Nanobody substitutions against an Erysipelotrichaceae tetratricopeptide repeat protein

The site on this tetratricopeptide repeat protein from Erysipelotrichaceae posed a mixed chemical problem. Its helices and loops placed leucine, methionine and tyrosine beside acidic and other polar side chains, so a nanobody had to cover nonpolar surface while accommodating groups that prefer water or a hydrogen-bonding partner. Structures and the effects of sequence changes were all inferred from computer predictions, and none was measured.

Target sequence, possibly a single domain: MNFDQQIYKAMILMDKGRENDAITCLKNCIEQAGENMLACARAHGILGEVYCELEDYASAKEHFEYLVEHQNTLETLYDDALSEEIENAKKNLQNMNS

Starting nanobody: QVQLQESGGGLVQAGGSLRLSCAGSGRSGIFAVMAWFRQAPGKEREFVSSIDASGDYTVYRDSVKGRFTIARDNAANAVYLQMNSLKPEDTAVYYCAAAYPDSTDIYWGQGTQVTVSS

Predicted complex (target, then binder):
């Protein structure tokens, strides 16, 4: 599985206003990621944003919470590869609680 | 109970090489990510390198790029660090760390001493 291509495809679908198709793409990415925590975390981050576009904040919250829940592992073992995604998830969750 | 055991440390002259190994036991399944850290006396533990489950995504601390190579063997549930062109500043206790895909826990080894003499 080329997860970078799947992520890129989902972003293009988002740009075209095809949010439901982007969700399907990203959910398949998570299902197929298996042990690939980096790909899984990236997909969750984008899914959170897609659900925000659709104003489904309950679903968006679940996906952003994945990143925050695993923040220690991701920041410790992946260095700074996911720093932007984690920061974005935290900002979005904070905005939802205010 | 998950355990990580490092080996391969020792004393080496500057410019020399060592290969560290770390094996996981106590649970089936492969780690999502395995990593090496090091801690010199009087300093904080610092990241050295990591490798994901596929083996295709690797990260290196800038000061070791080109000299150290991380690799993993999922069948052996193990990670390796090939250290070339060693310098005295690489002297430290080297720790193995790992996490499972759905775990919030990081597992740490006990450490192996690497000493690089001038």
């Amino acid at each position: 599985m080329n997860f970078d291509q799947q992520i890129y495809k989902a972003m293009i679908l988002m740009d075209k206003g095809r949010e439901n198709d982007a969700i399907t793409c990203l959910k398949n990415c998570i299902e197929q990621a298996g042990e690939n925590m980096l790909a899984c975390a990236r997909a969750h981050g984008i899914l959170g944003e897609v659900y925000c576009e659709l104003e489904d904040y309950a679903s968006a919250k679940e996906h952003f919470e994945y990143l925050v829940e695993h923040q220690n592992t991701l920041e410790t073992l992946y260095d700074d590869a996911l720093s932007e995604e984690i920061e974005n998830a935290k900002k979005n969750l904070q905005n939802m609680n205010s | 109970q998950v355990q990580l055991q490092e080996s391969g440390g020792g004393l080496v002259q500057a410019g020399g090489s060592l290969r560290l190994s770390c094996a996981g036991s106590g649970r089936s399944g492969i780690f999502a990510v395995m990593a090496w850290f090091r801690q010199a006396p009087g300093k904080e533990r610092e990241f050295v390198s990591s490798i994901d489950a596929s083996g295709d995504y690797t990260v290196y601390r800038d000061s070791v790029k080109g000299r150290f190579t991380i690799a993993r063997d999922n069948a052996a549930n193990a990670v390796y660090l090939q250290m070339n062109s060693l310098k005295p500043e690489d002297t430290a206790v080297y720790y193995c760390a790992a996490a499972y895909p759905d775990s919030t826990d990081i597992y740490w080894g006990q450490g192996t001493q690497v000493t690089v003499s001038s």

Residues are numbered sequentially along each chain, not by an antibody convention. Every substitution was made in the nanobody and compared with the working design, the best one up to that point.

1. P101K replaced a CDR3 proline that rested against target E35. The substitution was computed to be favorable and entered the working design. The lysine hydrogen-bonded to the backbone of target G34 and lay against G34, E35, M37 and C40. Its long chain probably covered surface that proline could not reach, while supplying a hydrogen-bond donor and a positive charge suited to an acidic loop.

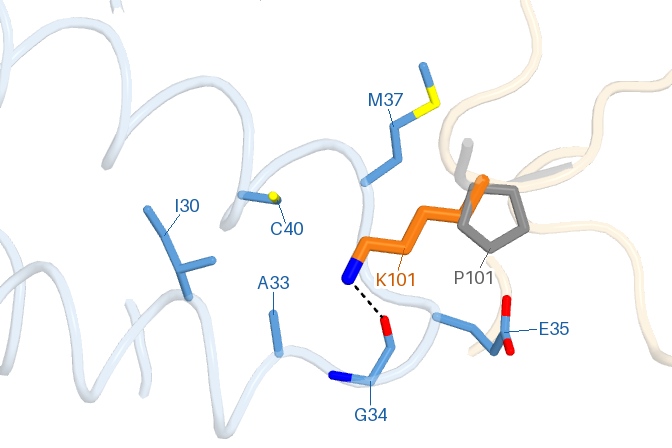
P101K beside target I30, A33, G34, E35, M37 and C40, with the old side chain gray, the new one orange and target residues blue, as in all close-ups. Here and below, any dashes link polar atoms that lie close in one sampled model; some don't hold up in repeat predictions, and the text doesn't count them.

2. A53V enlarged a CDR2 alanine that also touched target E35. This design was expected to be a stronger binder, and the valine was carried forward with K101. It kept E35 and reached target N36. Elsewhere, nanobody V59 made contact with target D79, while nanobody I30 drew back from E35. The added methyl groups likely fitted more closely against the target loop.

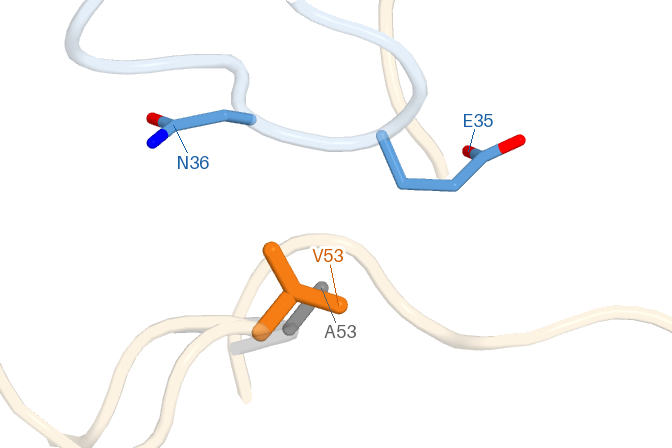
A53V shown with target E35 and N36.

3. A99I put a branched side chain in place of a CDR3 alanine that only grazed target T73 and L77. The result was computed to be strongly unfavorable, and alanine stayed. The complex could not be modelled reliably, so there were no new contacts to interpret. The small gap beside the target helix may have been too tight for isoleucine.

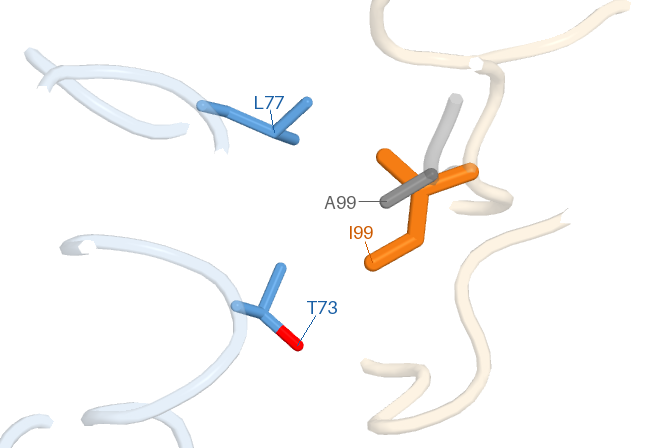
A99I near target T73 and L77.

4. A35I changed a CDR1 alanine at the edge of contact with target L77. The design was expected to be a much weaker binder and was set aside. Its position on the target was also uncertain. Residue 35 usually points into a nanobody's binding face from a strand, where extra bulk could have crowded neighboring side chains or left too little room for L77.

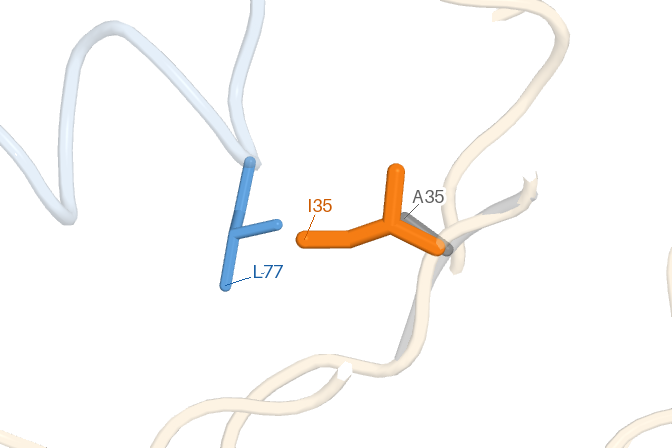
A35I near target L77, with the variant laid onto the earlier design's pose.

5. I106V removed one carbon from a CDR3 isoleucine that lay across target N72, T73, T76 and L77. The computed effect was very unfavorable, so isoleucine remained. Valine held the other residues but lost N72. Nanobody F37, Y57 and V59 also lost their contacts with target L77, A81 and D79, respectively. The exact shape of isoleucine seemed to help seat the whole binding face against this helix.

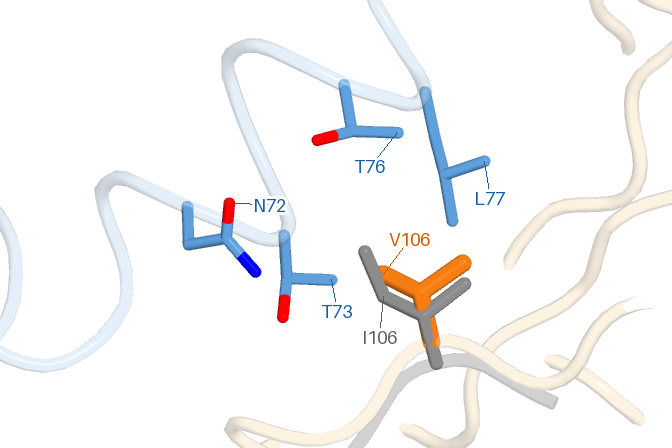
I106V against target N72, T73, T76 and L77.

6. Y57S exchanged a CDR2 tyrosine, which covered target L38, Y78 and A81, for a small polar residue. A much weaker binder was expected from this change, and it was not kept. Serine only brushed L38. Nanobody D52 gained a hydrogen bond to target N36, but nanobody V59, K101 and T104 lost contact with target D79, M37 and E69, respectively. Removing the ring probably uncovered a hydrophobic patch and loosened the surrounding interface.

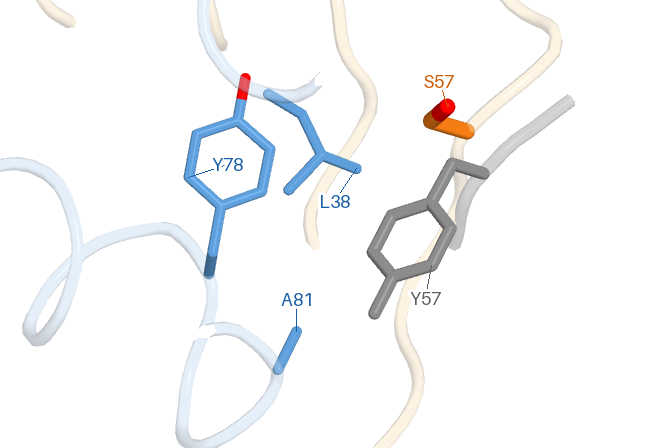
Y57S with target L38, Y78 and A81.

7. S103D introduced a negative charge at a CDR3 serine whose backbone hydrogen-bonded to target T73. The substitution was computed to be about neutral, and serine was retained. Aspartate made only glancing contact with target H70 and T73, without that hydrogen bond. Its carboxylate may have stayed in water, adding little and costing little.

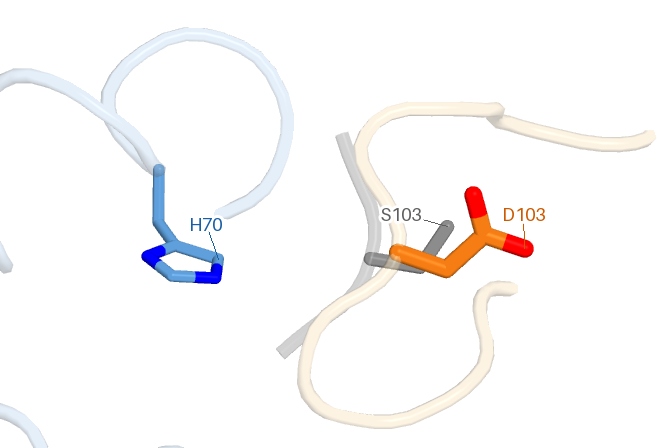
S103D beside target H70.

8. Y57W placed a larger ring system at the CDR2 tyrosine covering target L38, Y78 and A81. It was computed to be favorable, and W57 joined V53 and K101 in the working design. Tryptophan met the same target residues, although nanobody T104 slipped away from target E69. Taken with the serine result, this suggested that the patch rewarded broad aromatic coverage, which the indole supplied better than tyrosine.

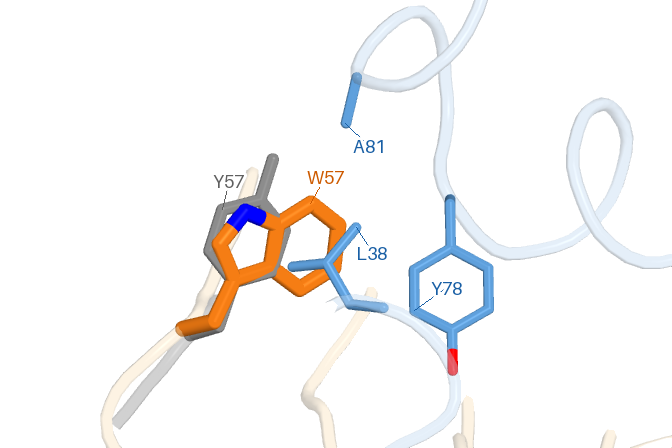
Y57W against target L38, Y78 and A81.

9. V33L lengthened a CDR1 valine nestled against target L77 and Y78. This design was expected to be a far weaker binder, so valine stayed. Leucine still touched both residues, and nanobody S50 gained contact with Y78. However, nanobody F37 and I106 both lost target L77, and nanobody V59 lost target D79. The longer side chain probably acted as a wedge, holding its neighbors off the target.

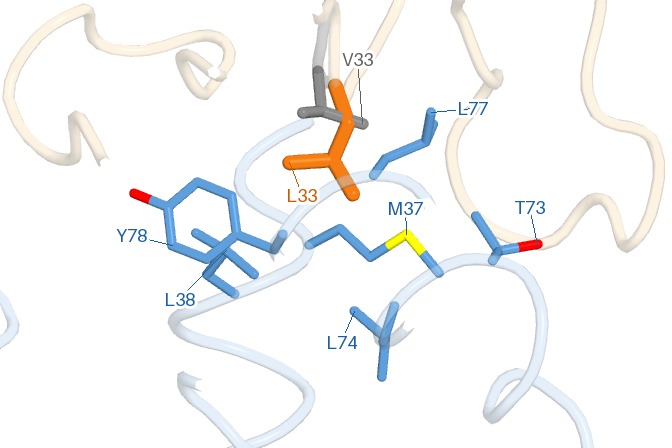
V33L among target M37, L38, T73, L74, L77 and Y78.

10. D52Q swapped a CDR2 aspartate, in marginal contact with target N36 and Y78, for a longer neutral amide. The substitution was computed to be unfavorable and was dropped. Glutamine hydrogen-bonded to both residues and leaned on Y78. Meanwhile, nanobody V53 lost target N36, and the hydrogen bonds from nanobody D102 to target Y66 and from the S103 backbone to target T73 disappeared. The local gains apparently came at the expense of the fit of CDR3.

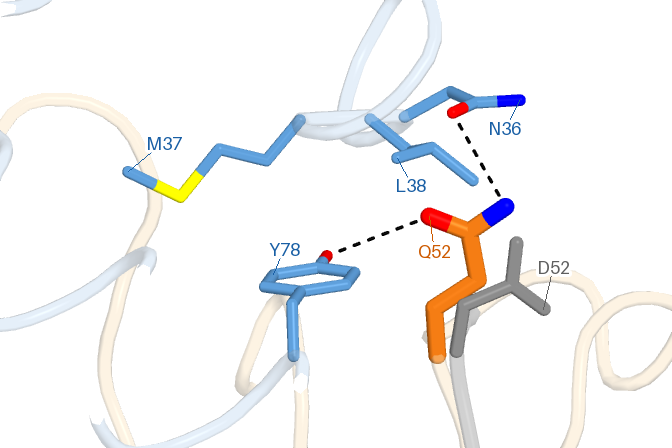
D52Q with target N36, M37, L38 and Y78.

11. S103L made CDR3 position 103 hydrophobic, replacing the serine whose backbone bonded to target T73. The computed outcome was strongly unfavorable, and the working design kept serine. Leucine preserved the hydrogen bond and pressed against target M37, H70, T73 and L74. Yet nanobody F37, V53 and W57 lost contact with target L77, N36 and A81, respectively. Unlike aspartate, leucine may have pushed in between the target helices and shifted the rest of the nanobody.

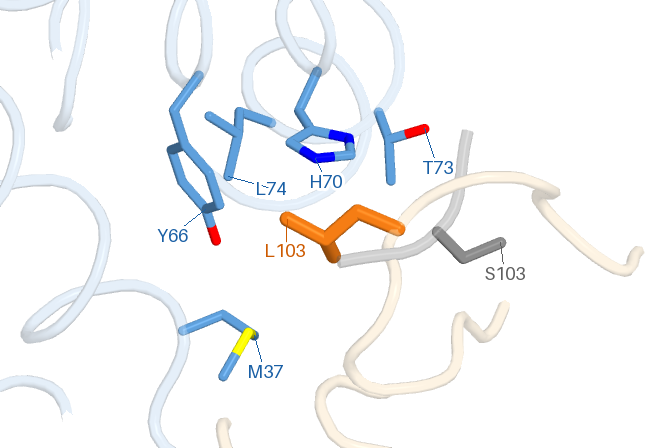
S103L among target M37, Y66, H70, T73 and L74.

12. T104L altered a CDR3 threonine that by then only skimmed target E69, H70 and T73. The design was expected to be neither a stronger nor a weaker binder, and threonine remained. Leucine settled against E69, but a nonpolar side chain probably had little to gain from a glutamate at the rim of the site.

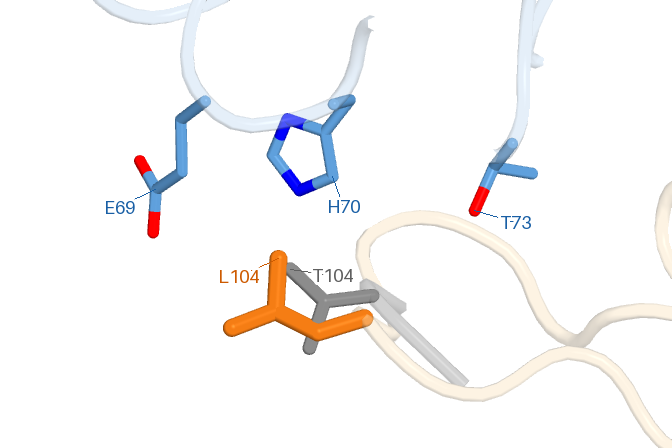
T104L near target E69, H70 and T73.

13. I106L moved the branch point of the CDR3 isoleucine spanning target N72, T73, T76 and L77, without changing its size. This was computed to be highly unfavorable and was not adopted. No dependable arrangement of the complex emerged, so contacts could not explain the result. Together with valine, it suggested that both the length and the branching of isoleucine mattered.

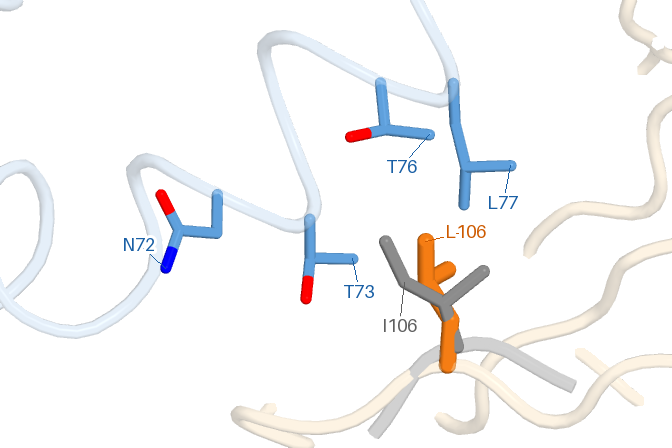
I106L with target N72, T73, T76 and L77.

14. I30T made a CDR1 isoleucine smaller and more polar at a point where it just reached target E35. The computed effect was negligible, and isoleucine was left in place. Threonine was equally remote from E35, suggesting that this position contributed little to the working design.

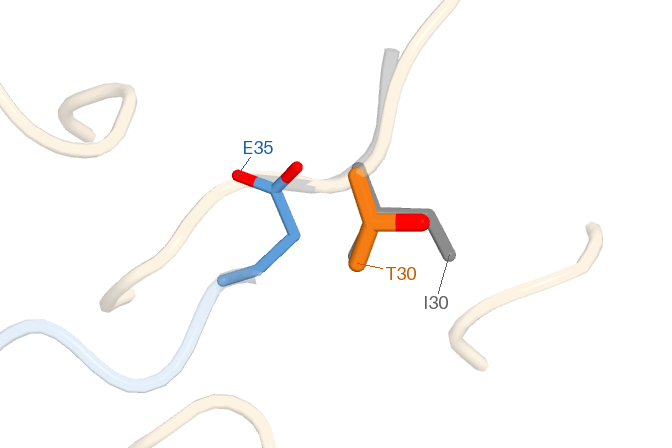
Nanobody substitution I30T near target E35.

15. S103H brought an imidazole ring to the CDR3 serine that bonded through its backbone to target T73. Expected binding was essentially unchanged, and serine stayed. Histidine lightly touched target H70 and T73 without the hydrogen bond, and nanobody K101 lost its close fit against target G34. Like aspartate, the polar ring probably remained at the edge of the interface.

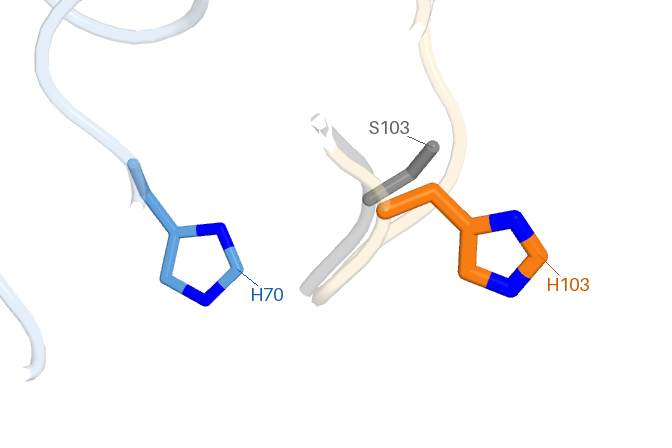
S103H beside target H70.

16. S103Q tried a flexible amide at the same serine, with its backbone hydrogen bond to target T73. The design was expected to bind about as well as the working design and did not replace it. Glutamine also lacked the bond and only grazed target H70 and T73. Since leucine had kept that bond and fared much worse, side-chain character appeared to matter more here than the bond itself.

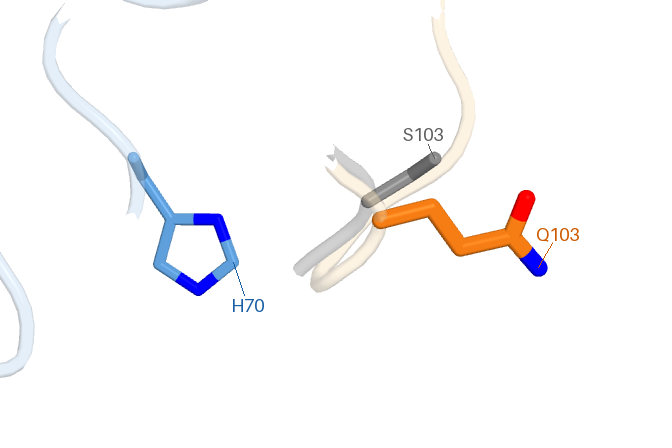
S103Q beside target H70.

The best design overall carried A53V/Y57W/P101K. It was expected to be a much stronger binder than the starting nanobody, and its interface was predicted with confidence.

Final nanobody: QVQLQESGGGLVQAGGSLRLSCAGSGRSGIFAVMAWFRQAPGKEREFVSSIDVSGDWTVYRDSVKGRFTIARDNAANAVYLQMNSLKPEDTAVYYCAAAYKDSTDIYWGQGTQVTVSS

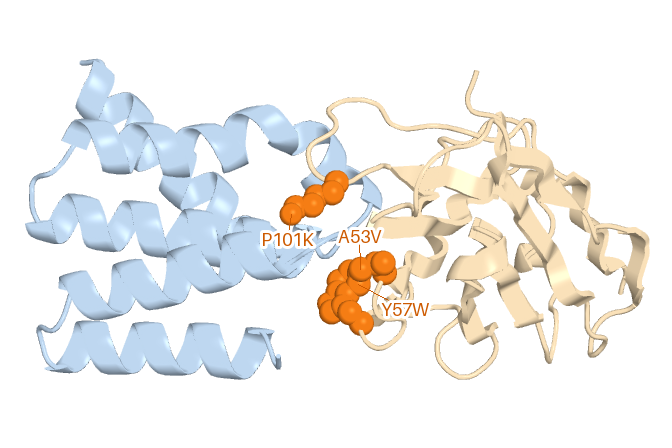
The whole final complex, with the target pale blue, the nanobody pale orange and side chains that differ from the start shown as orange spheres.

The predictions favored a closely fitted hydrophobic center around target T76, L77 and Y78. Nanobody V33 and I106 needed their particular branched shapes, and alanine was preferred over isoleucine at 35 and 99. Framework F37 and W108 completed this center, nanobody S50 hydrogen-bonded to the target L77 backbone, and nanobody F47 and V59 lay against target D79, although none of these was varied.

Around that center, the predictions favored a large aromatic residue at nanobody position 57 to cover target L38, Y78 and A81. For the target loop from G34 to N36, they favored a compact valine at 53 and a long, positively charged hydrogen-bond donor at 101. Nanobody D102 supplied a hydrogen bond to target Y66, position 103 accepted varied polar side chains, and positions 30 and 104 were indifferent to the substitutions tried. The changes to avoid were extra bulk at 33, 35 or 99, reshaping at 106, loss of the ring at 57, and residues such as glutamine at 52 or leucine at 103, which gained local contacts while the wider interface lost others.